Interviewer: What is the target?

Designer: A lipocalin family protein from Lacibacter, possibly just one domain of it. The binder is a nanobody. All structures and outcomes here are computed, so they are plausible but untested by experiment.

Interviewer: The target sequence is: MKKLLFCLFLLTAVFSCRKPQDTPALQNILTQGTWRISLLRNNGNNITYLYTGWQFTFNADKTMQVTDGVTTYNGTWTENPQGDTFELDISSTELELEYISKLWHNELLNPKQVLFHNDRNNPTQELQFTKL

The starting nanobody is: QVQLVESGGGLVQAGGSLRLSCAASRSISRILFMGWYRQAPGKQRELVADISSRGITNYADSVKGRFTIARDNAKNTAYLQMNSLKPEDTAVYYCNAETLRPRFPNLWGQGTQVTVSS

Backbone model:
Amino acid sequence: MKKLLFCLFLLTAVFSCRKPQDTPALQNILTQGTWRISLLRNNGNNITYLYTGWQFTFNADKTMQVTDGVTTYNGTWTENPQGDTFELDISSTELELEYISKLWHNELLNPKQVLFHNDRNNPTQELQFTKL
Amino acid sequence: QVQLVESGGGLVQAGGSLRLSCAASRSISRILFMGWYRQAPGKQRELVADISSRGITNYADSVKGRFTIARDNAKNTAYLQMNSLKPEDTAVYYCNAETLRPRFPNLWGQGTQVTVSS
């Protein structure tokens, strides 16, 4: 009796494991701690200095904040179900934040560094966040 | 058409000063940064200085402490104060702007000659 129930639970568990929805890697990484832009390159030109002093927080509910300790801007972030894109939509009048408020493609994801590019086939921009 | 127009170039003795100005030929908005590049004969164009809409500046190592960039956002004008000029600063100086405007995301001026005599 108990052994037949165990076999049934094993089949159910195996079937569930065969179709697990992995938590997207980006959500597990970005929601931990605060982040700074450590690289923004545009056509080979390093313009990272435009983002000095801003700290980014990404929340599990897909909201996000950017602050310099004086002003805080709110926004949203999303990732596609495949876990290979990252989109920012930051509500701000700051041109620098508007400039990065777009779709990005995942290049490298580590617990302390995440790297994106603007186009999968012909990238001209690179964006990197580093955990503070 | 939108063009950037440089002014204030010329001939100056080593140790002297010049002030360059850069203005748009007509009103434009949403300028992310403005800056200056220079090109000497036979050399590649190099960054001199940039300034963001927030006033954050960036300088080439060769000009730090001698050059100061400033920006008037209301006039869409950038200024480059060049002090303690050296003969190696001799070049054509080009104004540059990066914008969020779809039709003209990057703008260049025609250039202004700066000549520093020894």
């Amino acid at each position: 009796m108990k052994k037949l129930l165990f076999c049934l639970f094993l089949l159910t568990a195996v079937f569930s494991c065969r179709k697990p929805q992995d938590t997207p890697a980006l959500q597990n990484i970005l929601t931990q701690g605060t982040w700074r832009i450590s690289l923004l390159r545009n056509n080979g030109n390093n313009i990272t200095y435009l983002y000095t002093g801003w700290q980014f927080t990404f929340n599990a509910d897909k909201t996000m904040q950017v602050t310099d300790g004086v002003t805080t801007y709110n926004g949203t972030w999303t990732e596609n179900p495949q876990g290979d894109t990252f989109e920012l939509d930051i509500s701000s009048t700051e041109l620098e934040l508007e400039y990065i408020s777009k779709l990005w493609h995942n290049e490298l994801l580590n617990p302390k560094q995440v790297l994106f590019h603007n186009d999968r086939n012909n990238p001209t921009q690179e964006l990197q966040f580093t955990k503070l | 058409q939108v063009q950037l127009v440089e002014s204030g170039g010329g001939l100056v003795q080593a140790g002297g000063s010049l002030r360059l100005s850069c203005a748009a030929s007509r009103s434009i908005s949403r300028i992310l940064f403005m800056g200056w590049y220079r090109q000497a004969p036979g050399k590649q164009r190099e960054l001199v200085a940039d300034i963001s809409s927030r006033g954050i500046t960036n300088y080439a190592d060769s000009v730090k402490g001698r050059f100061t960039i400033a920006r008037d956002n209301a006039k869409n004008t950038a200024y480059l104060q060049m002090n303690s000029l050296k003969p190696e600063d001799t070049a054509v100086y080009y104004c540059n702007a990066e914008t969020l405007r779809p039709r003209f995301p990057n703008l260049w001026g025609q250039g202004t000659q700066v000549t520093v005599s020894s």

Where is the site?

Designer: It includes the target's helical residues Tyr49, Leu50, Leu95, Glu96, Glu98 and Tyr99, loop residues such as Ile47 and Glu94, and Asn42 on a strand. Numbering is sequential along each chain, with no antibody scheme.

Interviewer: What does p.Ser52Lys do in the nanobody's CDR2?

Designer: Ser52 only grazes the target's Leu50 and Glu96. With lysine, predicted affinity is far lower, and no reliable pose emerges. Despite the nearby acid, there may be no room for such a long side chain. The starting design stays.

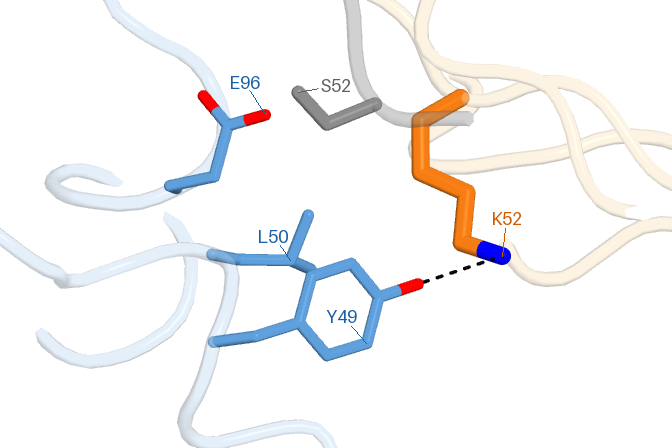
The p.Ser52Lys mutation near target Tyr49, Leu50 and Glu96, with the old side chain gray, the new one orange and target residues blue. In every panel, a dashed line is a polar contact in that particular model; the text follows the consensus of the predictions, so the two can differ.

Interviewer: And p.Ser53Tyr with p.Ile56Ser?

Designer: In CDR2, Ser53 hydrogen-bonds to target Glu96, and Ile56 rests against target Tyr49. Predicted affinity increases, making this variant the current lead. Tyr53 lies against target Glu94 and Leu95 and bonds to Glu96 through backbone, while Ser56 still touches Tyr49. The binder's Arg54 trades its salt bridge with Glu96 for backbone hydrogen bonds with that residue and target Thr52. The added aromatic surface may help, but neither mutation is tested alone.

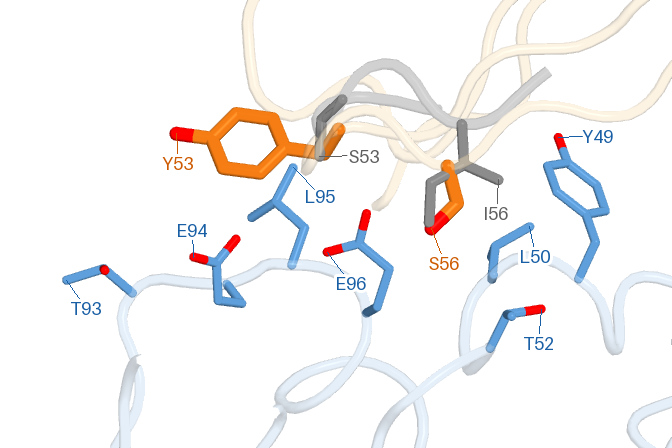
The p.Ser53Tyr and p.Ile56Ser mutations with target Tyr49, Thr52, Glu94, Leu95 and Glu96.

Interviewer: What about p.Leu32Met plus p.Asn58Leu?

Designer: Leu32, in CDR1, nestles among target Leu50, Leu95, Glu96 and Tyr99. Asn58, in CDR2, touches target Tyr49. Predicted affinity decreases sharply. The pose shifts: Met32 keeps only Leu95 and Tyr99, Leu58 meets target Asn45, and binder Phe33 and Ser52 lose target Leu50. Either mutation could be disturbing the fit.

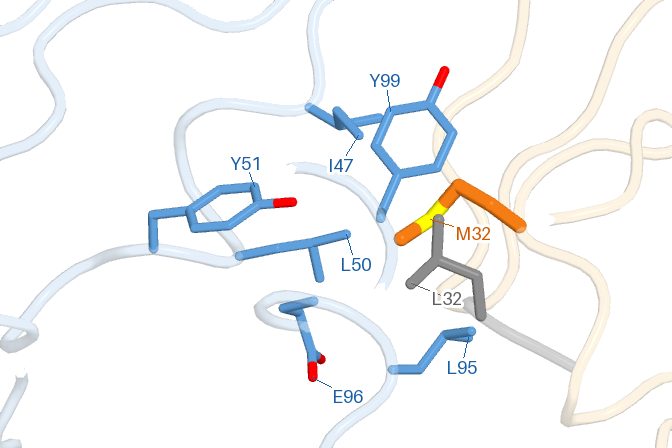
The p.Leu32Met mutation among target Leu50, Leu95, Glu96 and Tyr99.

Interviewer: How does p.Ile51Leu with p.Ser52Asp fare?

Designer: Ile51 just brushes target Tyr49. In the current lead, Ser52 sits against target Leu50 and Glu96 and hydrogen-bonds to the latter. The pair's predicted affinity is much lower, without a trustworthy pose. Aspartate could crowd this spot and repel Glu96, though the change at 51 may contribute.

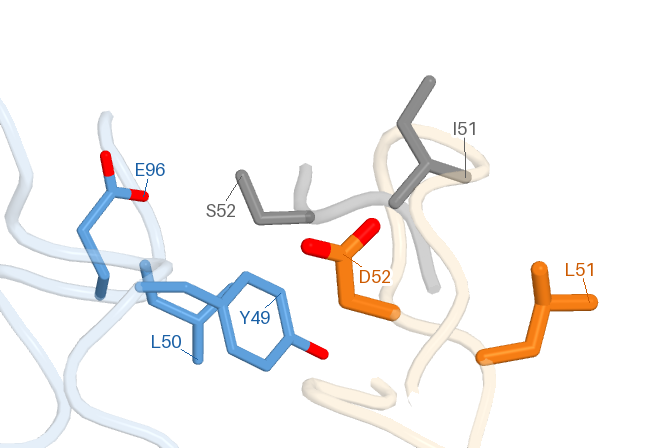
The p.Ser52Asp and p.Ile51Leu mutations beside target Tyr49, Leu50 and Glu96.

Interviewer: Suppose p.Leu32Asp is combined with p.Ser52Thr?

Designer: Both original residues touch target Leu50 and Glu96, and Leu32 also reaches Leu95 and Tyr99. Predicted affinity decreases steeply, and the model cannot place the nanobody with confidence. Burying a charge in that largely nonpolar patch is probably costly, but this variant cannot separate the two effects.

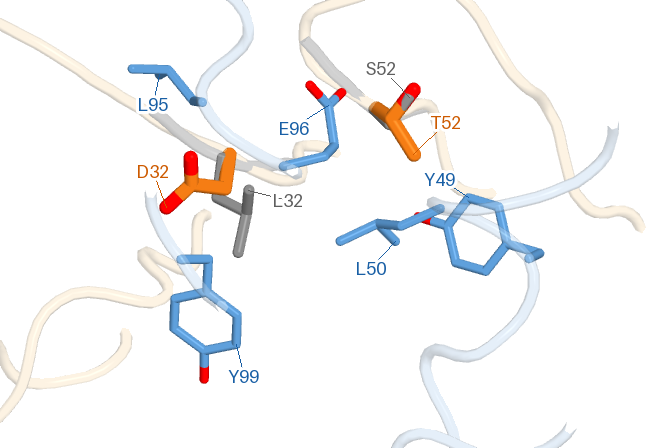
The p.Leu32Asp and p.Ser52Thr mutations, laid onto the earlier design's pose, with target Leu50, Leu95, Glu96 and Tyr99.

Interviewer: And p.Leu32Thr alone?

Designer: This replaces the same leucine, between the target's Leu50, Leu95 and Tyr99. Predicted affinity is far lower, with no dependable pose. Threonine is shorter and more polar, so it likely leaves the patch poorly filled.

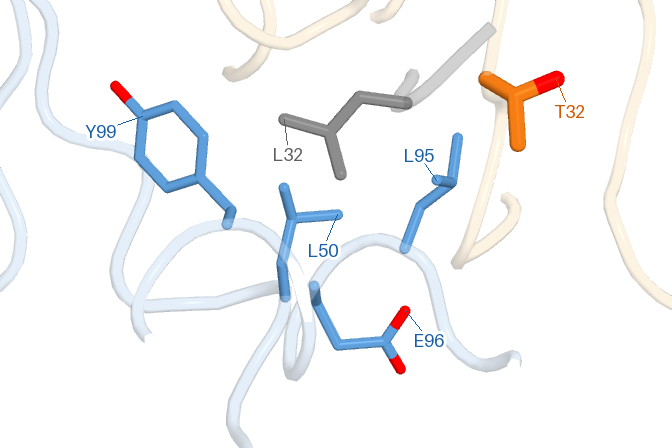
The p.Leu32Thr mutation with target Leu50, Leu95, Glu96 and Tyr99.

Interviewer: In CDR3, what happens with p.Leu100Arg?

Designer: Leu100 lies against the target's Leu95, Glu98 and Tyr99. Arginine brings a large decrease in predicted affinity, and the placement becomes uncertain. It could in principle pair with that glutamate, but leucine's nonpolar contact seems to matter more.

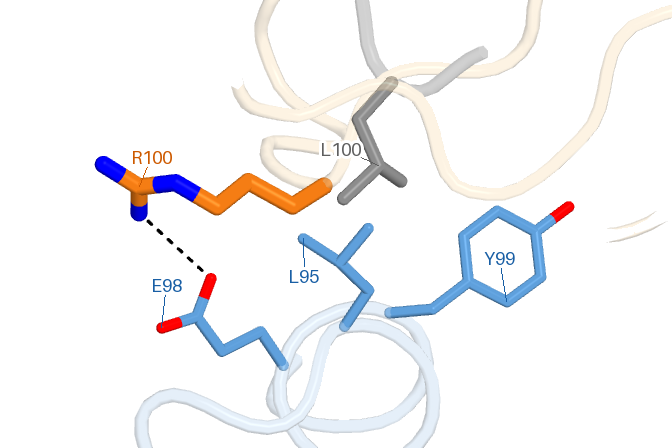
The p.Leu100Arg mutation beside target Leu95, Glu98 and Tyr99.

Interviewer: What does p.Leu32Phe do?

Designer: It puts a ring where leucine meets target Leu50, Leu95, Glu96 and Tyr99. Predicted affinity is much lower. Phe32 keeps those neighbors and adds target Ile47, but the pose shifts. Binder Ser52 loses its hydrogen bond to Glu96, and binder Tyr53 leaves target Glu94. The ring may be too bulky to fit without displacing CDR2.

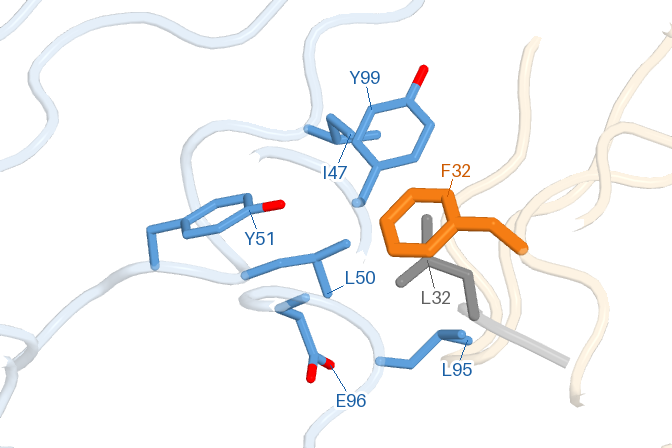
The p.Leu32Phe mutation among target Ile47, Leu50, Leu95, Glu96 and Tyr99.

Interviewer: And p.Ser52Thr by itself?

Designer: The serine touches target Leu50 and hydrogen-bonds to target Glu96. Predicted affinity decreases greatly, and no convincing pose remains. Threonine keeps the hydroxyl and adds only a methyl group, which suggests that space here is very tight.

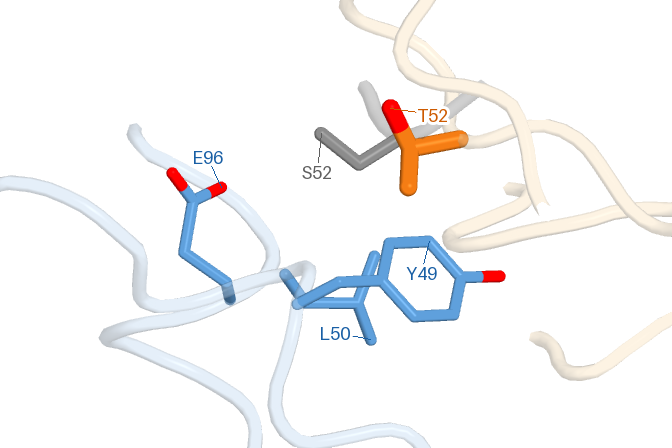
The p.Ser52Thr mutation near target Tyr49, Leu50 and Glu96.

Interviewer: What about p.Asp50Ser?

Designer: The binder's Asp50, in CDR2, leans against target Tyr49. With serine, predicted affinity is higher, and this variant becomes the current lead. Ser50 hydrogen-bonds to Tyr49. That bond may help, as may removing a charge that is costly to bury.

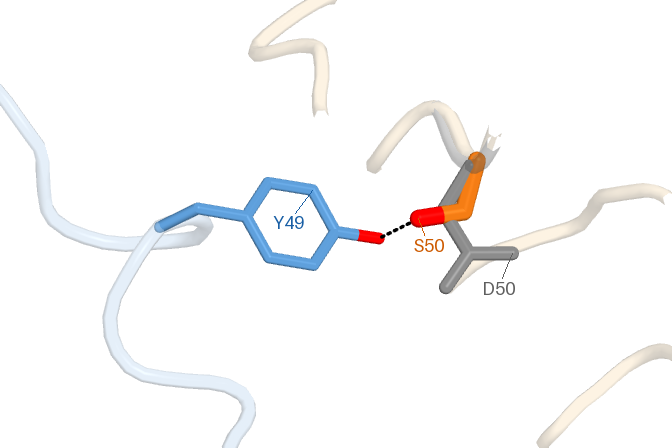
The p.Asp50Ser mutation next to target Tyr49.

Interviewer: How about p.Phe33Ile in CDR1?

Designer: Phe33 covers target Ile47 and Leu50. Predicted affinity is essentially unchanged, so the current lead keeps phenylalanine. Ile33 touches the same residues, suggesting that this nonpolar contact does not need a ring.

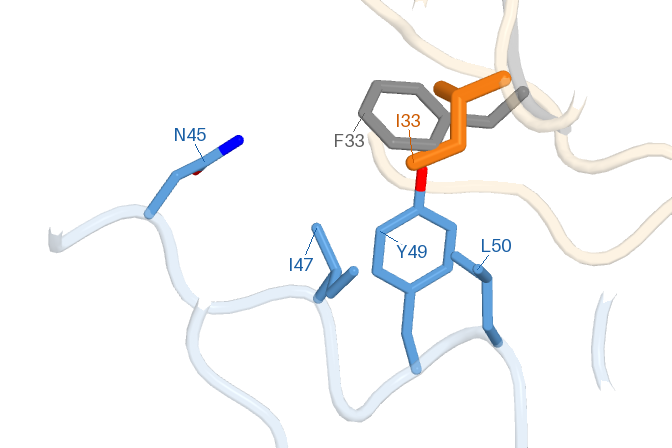
The p.Phe33Ile mutation with target Asn45, Ile47, Tyr49 and Leu50.

Interviewer: And p.Leu32Asn?

Designer: Leucine still contacts target Leu50, Leu95, Glu96 and Tyr99. With asparagine, predicted affinity is far lower, and the model finds no secure pose. The two are similar in size, so the polar amide is the likely problem.

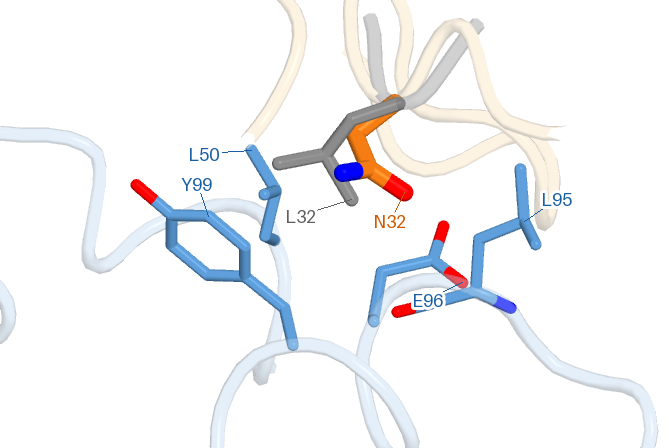
The p.Leu32Asn mutation, laid onto the earlier design's pose, with target Leu50, Leu95, Glu96 and Tyr99.

Interviewer: What comes of p.Ser52Gly?

Designer: It removes the side chain that touches target Leu50 and bonds to target Glu96. Predicted affinity increases, and this variant is now the current lead. Gly52 only skims target Tyr49, Leu50 and Glu96, so new contacts do not explain the gain. Since every larger replacement fares badly, glycine may relieve crowding or let the loop settle more comfortably.

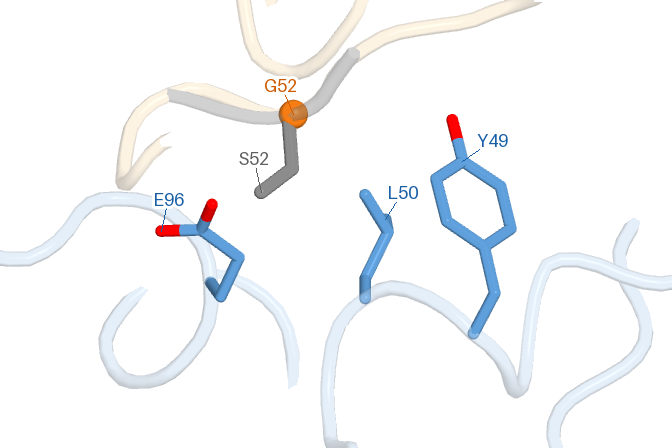
The p.Ser52Gly mutation near target Tyr49, Leu50 and Glu96.

Interviewer: And p.Leu32Met with p.Tyr53Phe?

Designer: Leu32 fills its usual patch, while Tyr53 lies along target Glu94 and Leu95, with a backbone hydrogen bond to Glu96. Predicted affinity is lower, so neither mutation is kept. Met32 and Phe53 retain the same contacts, which leaves the loss unexplained. Methionine's flexibility or the missing hydroxyl could be responsible.

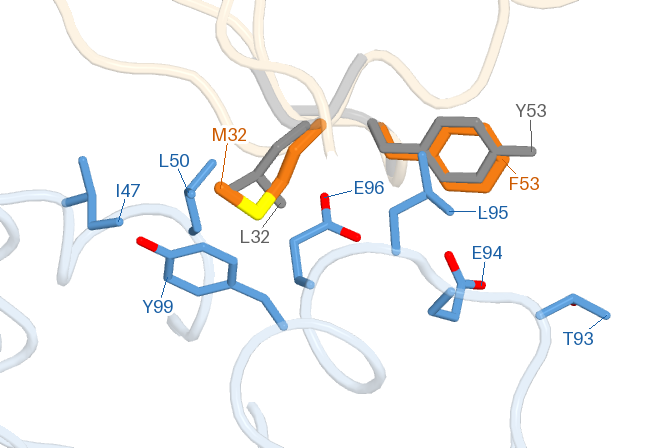
The p.Leu32Met and p.Tyr53Phe mutations with target Leu50, Glu94, Leu95, Glu96 and Tyr99.

Interviewer: What about p.Phe33Ile together with p.Glu98Trp?

Designer: Phe33 rests on target Ile47 and Leu50, and the binder's own Glu98, in CDR3, hydrogen-bonds to target Asn42. Predicted affinity stays about level, and the current lead stands. Ile33 keeps its neighbors, while Trp98 lies against target Asn42, Ile47 and Tyr99. As p.Phe33Ile alone makes little difference, tryptophan's added contact may simply offset the lost bond.

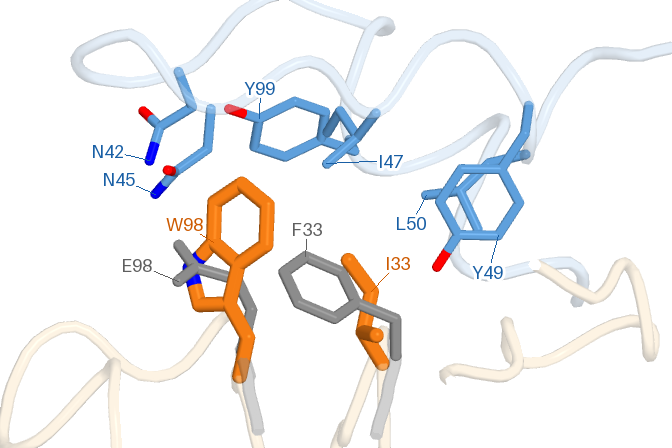
The p.Phe33Ile and p.Glu98Trp mutations with target Asn42, Ile47, Leu50 and Tyr99.

Interviewer: Which design is best overall?

Designer: The one carrying p.Asp50Ser, p.Ser52Gly, p.Ser53Tyr and p.Ile56Ser, all in CDR2. Its predicted affinity is far higher than the starting design's, and its interface is modelled with confidence.

Its sequence is: QVQLVESGGGLVQAGGSLRLSCAASRSISRILFMGWYRQAPGKQRELVASIGYRGSTNYADSVKGRFTIARDNAKNTAYLQMNSLKPEDTAVYYCNAETLRPRFPNLWGQGTQVTVSS

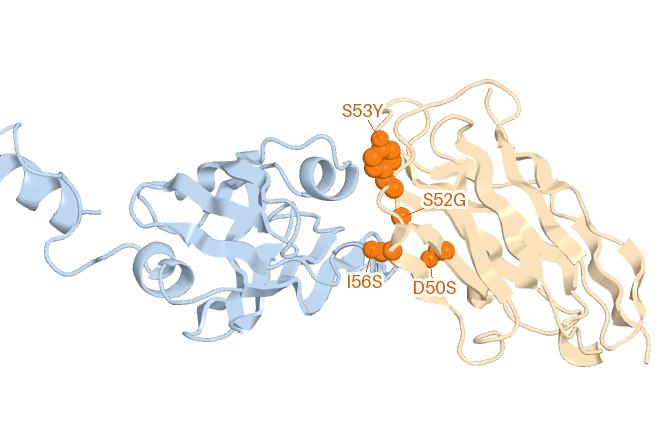
The whole final complex, with the target pale blue, the binder pale orange and side chains that differ from the start as orange spheres.

Interviewer: So what does this target want from a binder?

Designer: The predictions favor leucines at binder positions 32 and 100, covering the target patch around Leu50, Leu95 and Tyr99. Position 33 accepts phenylalanine or isoleucine against target Ile47 and Leu50, and position 98 seems tolerant too.

In CDR2, they favor a small, neutral hydrogen-bonding residue at 50 facing target Tyr49, and glycine at 52. Tyr53, beside target Glu94 and Leu95, is favored together with Ser56. Binder Arg30 forms a salt bridge with target Glu98, and binder Arg54 bonds to the backbone of target Leu50 and Thr52, though neither arginine is varied.

The predictions argue against polar or bulky residues at 32, arginine at 100, and anything larger than serine at 52. A close fit appears to matter more here than extra contacts.